# Designing a minibinder against a Helicobacter lysozyme

The target is a lysozyme from an unclassified Helicobacter.

Target sequence: MNKQALEFIKSHEGFSAKPYLDTANIETIGYGRNLSAYPLSEDEQREILINEGRYSKEDAQEWLINQLQKLENELNKYHWFKKLDTYRQAIVLDMAYNLGVPRLLLFKKMILALNSGDYASASREMLNSGWAMQVKSRASKLAIAMREIKQNDEVNA

Starting binder: MEILLEDFKTLEEKKAYLRESARRFLAEDLAFVEKQGLSPEERARKKAQMKRDYAEALEEIIRELEQ

A model of the two together, with the target as the first chain:
Amino acid sequence: MNKQALEFIKSHEGFSAKPYLDTANIETIGYGRNLSAYPLSEDEQREILINEGRYSKEDAQEWLINQLQKLENELNKYHWFKKLDTYRQAIVLDMAYNLGVPRLLLFKKMILALNSGDYASASREMLNSGWAMQVKSRASKLAIAMREIKQNDEVNA
Amino acid sequence: MEILLEDFKTLEEKKAYLRESARRFLAEDLAFVEKQGLSPEERARKKAQMKRDYAEALEEIIRELEQ
């Protein structure tokens, strides 16, 4: 499980203990959990009821860690993702968490750039999208991060 | 958290969702381009590029899924 991705997602999604409607009118809870796609289990509903109607940060993080593992497993099927350094994998995981895998895969030019190690072009293609303009600062932060030379890249590459 | 491709049970369901996704997301990108205050020529060029990029990406993804 990619810890950097976990930190990106928690930071960008924020936390909500109660259901709310996101900008697309989708019922959401915790760290950006889409309740239409991923409804609460009976056990989760019981725990929330016992906790004065609030979804705990601990339970929300547990769910997020499990979902992030599933997302990572799915993207690890693609050679272009597997060969990325851990930090750039985290950037892509944060995007995919927000966009979904089907939409992420439609970023052909970004993926081609990632596959060739051209992170400047990948960063530019991330911003050349309706997604980037909808999420604004999240896309800008990730695009800047995509270009960065990290200590781990220089040491572990 | 948005949907995973592996949330679908069949190849045909995955393909159908990808086609619908490409249509919706292209429409969002085109609508966004209309709001950018570009010259008419730049706007048309950017929209045409986005249409080509989505079509190429969709064809490639579907081809990969069929392997």

Every structure and binding outcome here is a computer prediction, not a measurement.

1. How does D53N/E56D compare with the starting design? Result: It ranks worse. Binder Asp53 and Glu56, on helix 2, originally form salt bridges with target Lys109 and Lys108, respectively. The mutant cannot be placed reliably, but neutralizing one acid and shortening the other may weaken this pairing. The start remains the current lead.

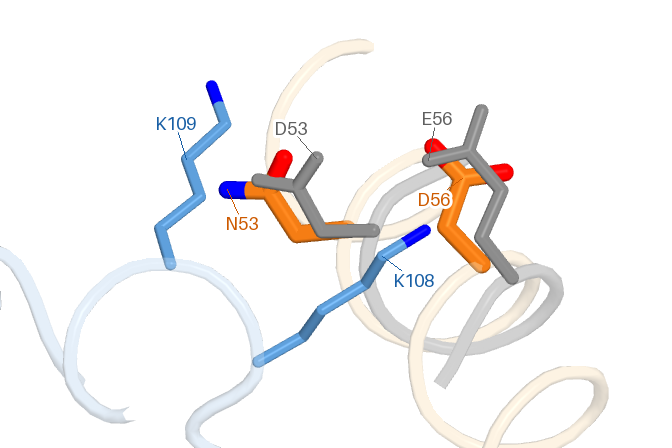
D53N/E56D beside target Lys108 and Lys109, with old side chains gray, new ones orange and target residues blue. Each close-up shows one of several predicted models, with close polar atoms joined by dashes; some don't hold up in repeat predictions, and the text doesn't count them.

2. What does Y17F/F25K do? Result: The design ranks far worse, and its binding mode is uncertain. In the current lead, helix 1 rests Tyr17 on target Pro102 and Phe25 on target Arg103. A lysine could repel that arginine, although the loss of the tyrosine hydroxyl may also matter.

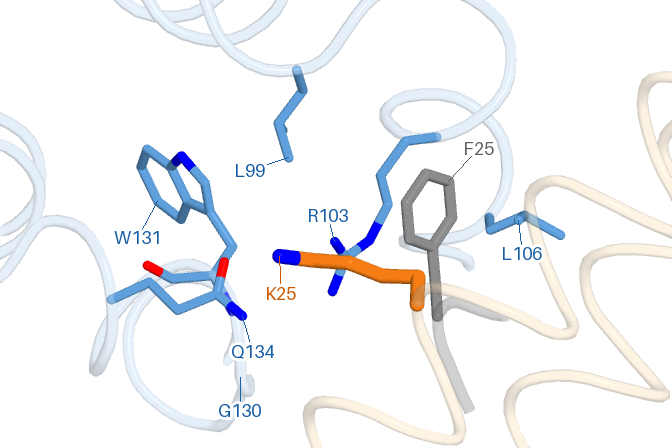
F25K overlaid on the earlier pose, near target Arg103 and Leu106.

3. How does L4Y fare? Result: It is predicted to be strongly deleterious. Leu4, in the binder's N-terminal loop, lies against Lys70 and Leu71 on a target helix. No dependable structure emerges for the mutant, whose larger, polar-tipped ring may fit that surface poorly.

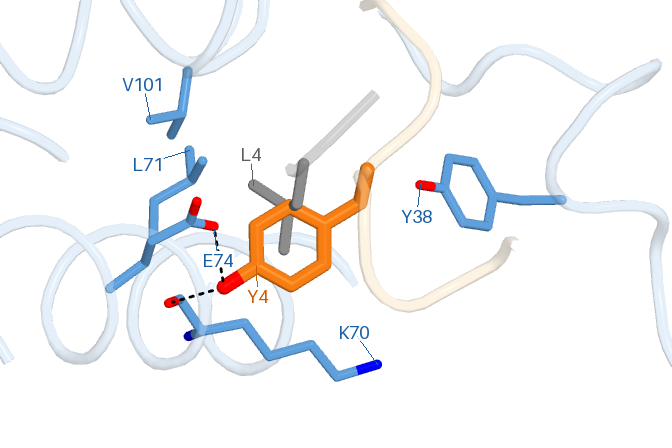
L4Y near target Tyr38, Lys70, Leu71 and Glu74.

4. What follows from F32G? Result: The design ranks worse, with no clear placement. Binder Phe32 covers target Met133 in the current lead. Glycine removes the side chain making that hydrophobic contact and may also loosen helix 1.

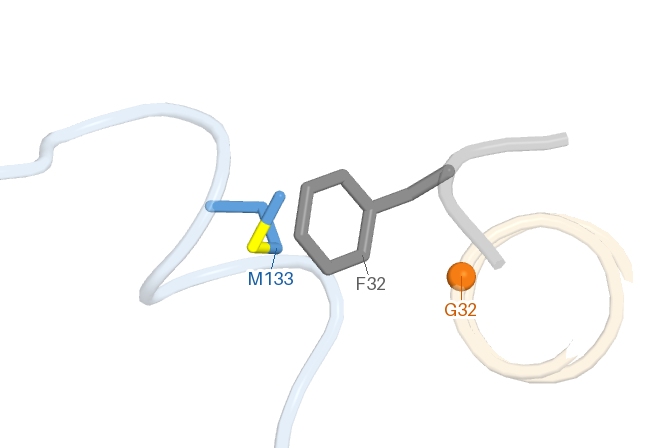
F32G beside target Met133.

5. Where does A22V rank? Result: It ranks worse than the current lead, where Ala22 on helix 1 sits against target Leu106. Valine's contacts are unresolved, but its branched side chain could crowd this spot and is less suited to a helix.

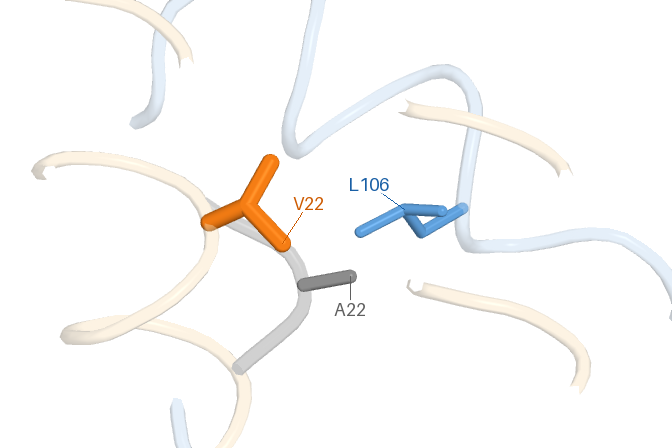
A22V beside target Leu106.

6. What is the effect of I3F/L4W? Result: The pair is predicted to be deleterious. Binder Ile3 shares a backbone hydrogen bond with target Val101, while Leu4 meets target Lys70 and Leu71. Two bulky rings might displace the loop, but the new geometry is uncertain and neither mutation is tested alone.

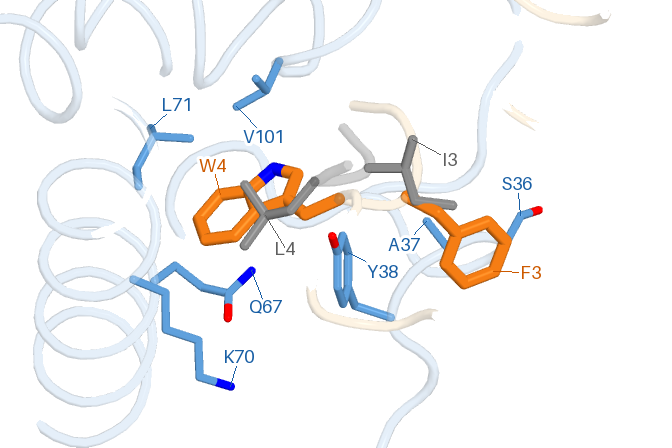
I3F/L4W near target Tyr38, Lys70, Leu71 and Val101.

7. How does I3P compare? Result: It ranks worse and yields no trustworthy pose. Proline lacks an amide hydrogen and restricts the backbone, so it may disturb the loop's hydrogen bond with target Val101.

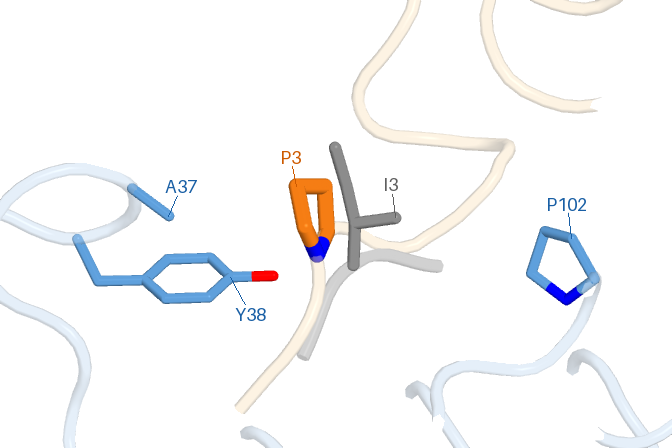
I3P near target Ala37, Tyr38 and Pro102.

8. What happens with E28K/L58V? Result: The design ranks far worse. In the current lead, Glu28 forms a salt bridge with target Arg103 and a hydrogen bond with target Gln134, whereas Leu58 only grazes target Leu106. Charge reversal is the likelier cause, though the mutations are not separated and the new contacts are unknown.

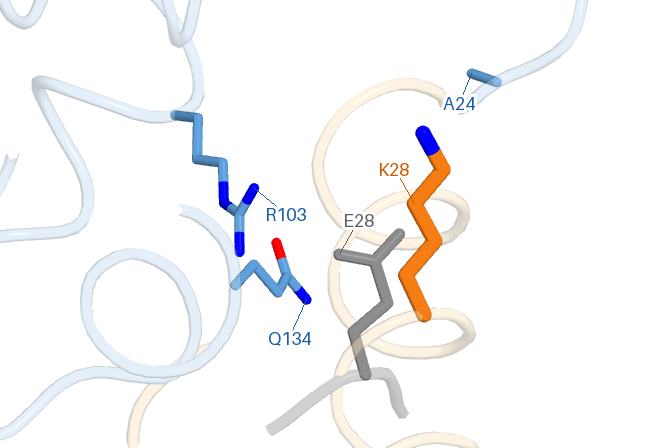
E28K near target Arg103 and Gln134.

9. How does E6K/F25L fare? Result: The prediction is strongly deleterious, with no settled binding mode. Binder Glu6 lies near the like-charged target Glu74 but also forms a salt bridge with target Lys77, so lysine may trade one repulsion for another. Leucine at binder position 25 also removes the flat ring lying against target Arg103.

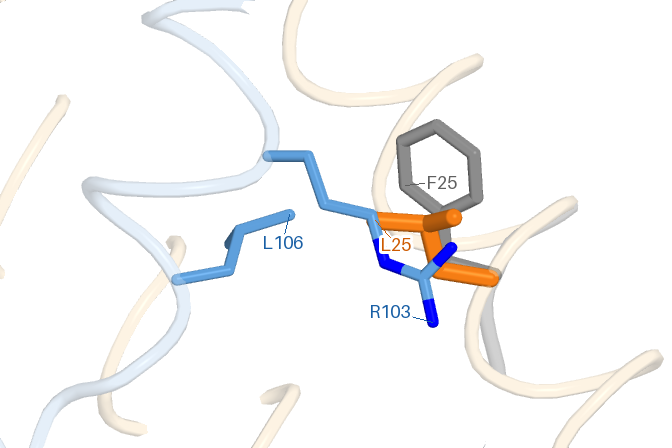
F25L overlaid on the earlier pose, beside target Arg103 and Leu106.

10. What does I3V/L5V do? Result: It ranks worse. Binder Ile3 and Leu5 make backbone hydrogen bonds to target Val101 and Glu74, respectively, and Leu5 also nestles against target Val101 and Pro102. Shorter side chains might seat the loop less well, though no reliable structure confirms this.

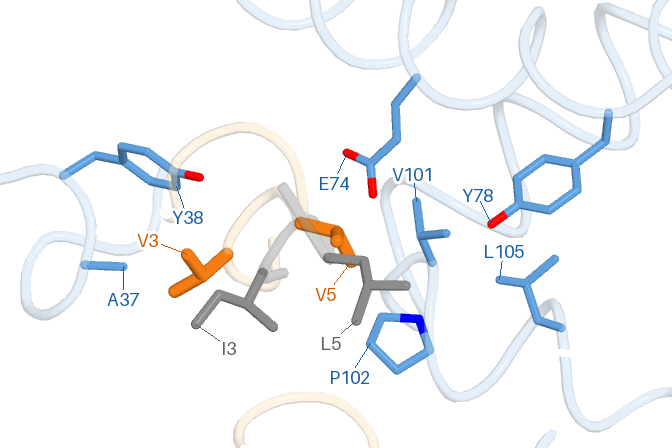
I3V/L5V near target Ala37, Glu74, Val101 and Pro102.

11. Where does A57F rank? Result: It ranks worse than the current lead. Ala57 on helix 2 touches target Leu106 and Lys108. The mutant's placement is doubtful, and a rigid aromatic ring may be too large for this space.

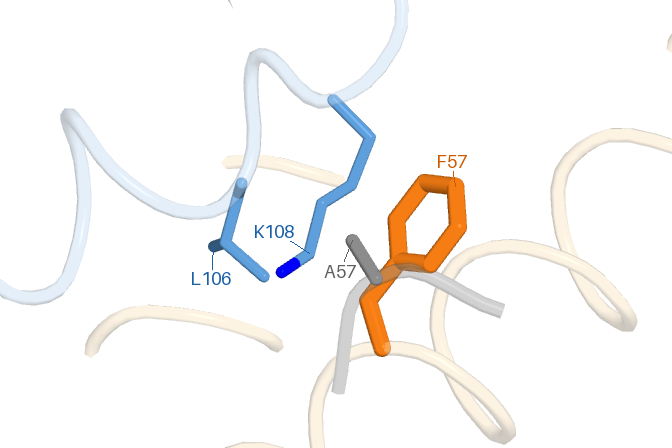
A57F beside target Leu106 and Lys108.

12. What comes of D7N/I61L? Result: The design ranks far worse. Binder Asp7 hydrogen-bonds to target Tyr38, and Ile61 rests on target Leu105 and Leu106. Either the lost charge or the shifted branching could matter, but without a credible new pose the contacts do not explain so large a drop.

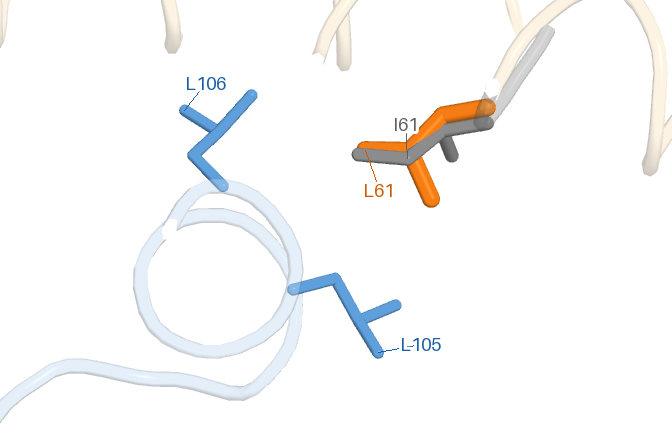
I61L beside target Leu105 and Leu106.

13. How does M1V/I61F compare? Result: It is predicted to be deleterious, so the start is still the current lead. Binder Met1 lies among target Tyr38, Trp63, Gln67 and Tyr97, with a backbone hydrogen bond to Gly32. Valine may underfill this site, although the complex is unresolved and binder Phe61 could share the blame.

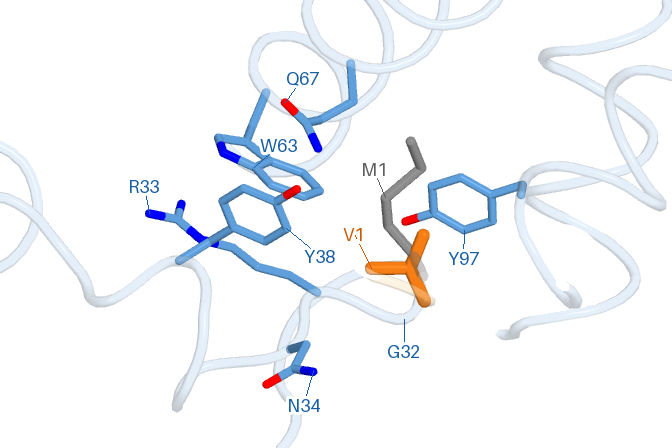
M1V among target Gly32, Tyr38, Trp63, Gln67 and Tyr97.

14. What happens with Y54D/I61W? Result: The design ranks better and becomes the current lead. On helix 2, Asp54 only brushes target Leu106, where tyrosine rested. Trp61 keeps the contact with target Leu106 and exchanges Leu105 for Pro102. Binder Ser21 and Arg24 approach target Arg103, and Phe25 gains target Leu106, while the loop loses its bonds to target Glu74 and Lys77. The gain may reflect this resettling, and neither mutation can take sole credit.

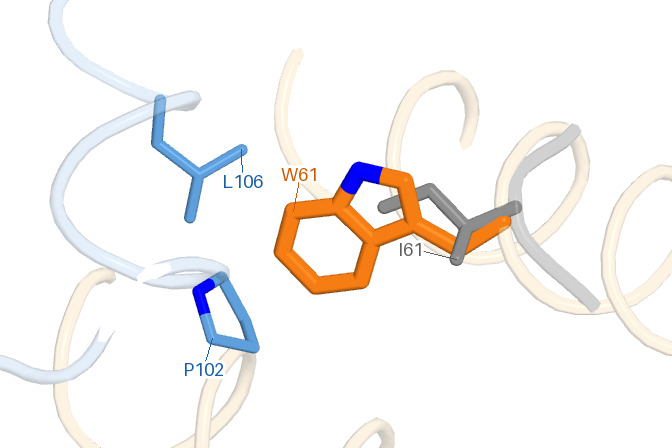
I61W near target Pro102 and Leu106, with the old binder overlaid on the new pose.

15. What is the effect of D29E? Result: It ranks far better and is carried forward. Binder Asp29, on helix 1, hydrogen-bonds to the backbone of target Gly130. Glutamate keeps that bond and adds contact with target Ser129, while binder Gln36 gains a hydrogen bond to target Asn128. The extra methylene probably gives a more comfortable reach to this target loop.

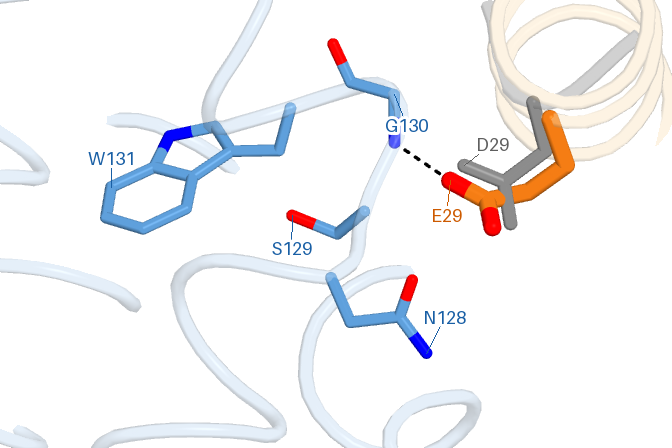
D29E beside target Asn128, Ser129, Gly130 and Trp131.

16. How does F25M/A57I fare? Result: The pair is predicted to be strongly deleterious and is dropped. In the current lead, Phe25 contacts target Arg103, Leu106 and Phe107, while Ala57 scarcely reaches Leu106. Flexible methionine may replace the ring poorly, though there is no reliable pose to show it.

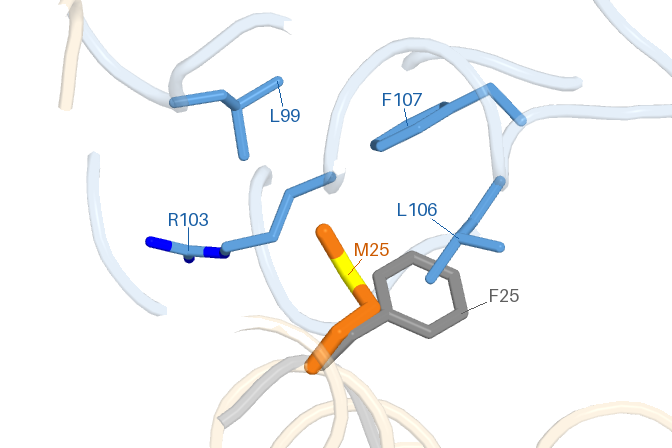
F25M overlaid on the earlier pose, near target Arg103, Leu106 and Phe107.

17. What does I3K/V33W/A57I/W61I do? Result: It ranks better and becomes the current lead. Binder Ile57 now presses on target Leu106, and the restored Ile61 meets target Leu105 instead of Pro102 and Leu106. Lys3 touches target Ala37 as isoleucine did, and binder position 33 still has no lasting target contact. The loop regains backbone hydrogen bonds to target Tyr38 and Glu74, while the binder's bonds to target Tyr97 and Asn128 are lost. The two isoleucines may suit the adjacent leucines, but no mutation is isolated. The presence of A57I here suggests that F25M drove the loss in design 16.

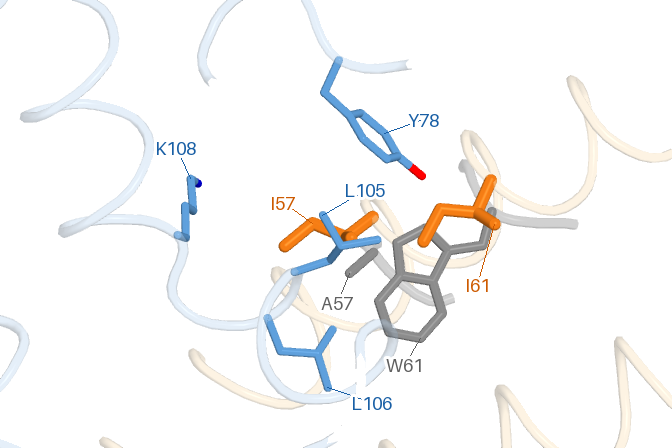
A57I/W61I near target Leu105, Leu106 and Lys108, with the old binder overlaid on the new pose.

18. Where does F32I rank? Result: It ranks far worse and is not kept. Binder Phe32 spans target Asn128, Ser129, Gly130 and Met133, whereas isoleucine reaches only Gly130 and Met133. Binder Arg24 and Lys35 also lose their packing against target Arg103 and Met133, respectively. The broad ring appears to help seat helix 1.

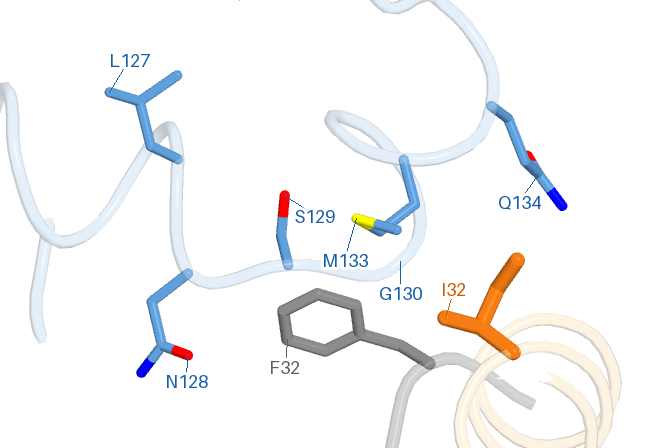
F32I beside target Asn128, Ser129, Gly130 and Met133.

The best overall is design 17, which ranks far better than the start and has a confidently predicted interface. Its net mutations are I3K/D29E/V33W/Y54D/A57I.

Final binder: MEKLLEDFKTLEEKKAYLRESARRFLAEELAFWEKQGLSPEERARKKAQMKRDDAEILEEIIRELEQ

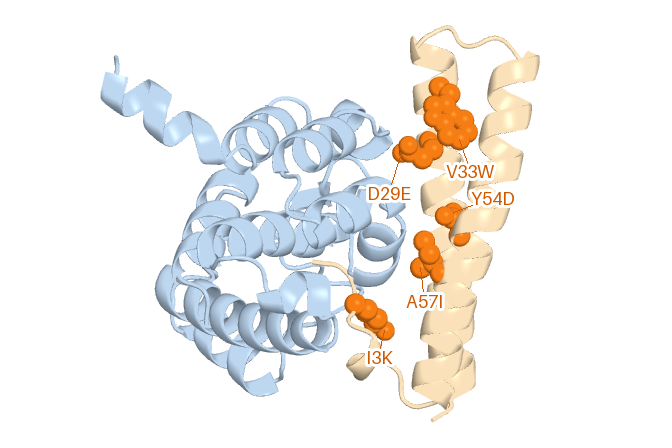
The final complex, with the target pale blue, the binder pale orange and side chains that differ from the start as orange spheres.

On helix 1, the predictions favor aromatic rings alongside acids: Phe25 against target Arg103, Leu106 and Phe107, Phe32 across target Asn128 to Gly130 and Met133, and Glu28 paired with target Arg103. Glutamate is preferred to aspartate at binder position 29, facing target Ser129 and Gly130. Positions 29 and 32 have the clearest support, because single mutations test them.

On helix 2, the favored arrangement places hydrophobic Ile57 and Ile61 against target Leu106 and Leu105, with acidic Asp53 beside target Lys108. In the N-terminal loop, it keeps the long Met1 side chain among target Tyr38, Trp63 and Tyr97, Leu4 against target Lys70 and Leu71, and a backbone able to hydrogen-bond to target Tyr38 and Glu74.

The predictions disfavor proline at binder position 3, aromatic rings at 4, valine at 22, glycine or isoleucine at 32, and phenylalanine at 57. Less directly, since the evidence comes from paired mutations, they also argue against replacing Phe25, shortening Met1 or placing lysine opposite target Arg103.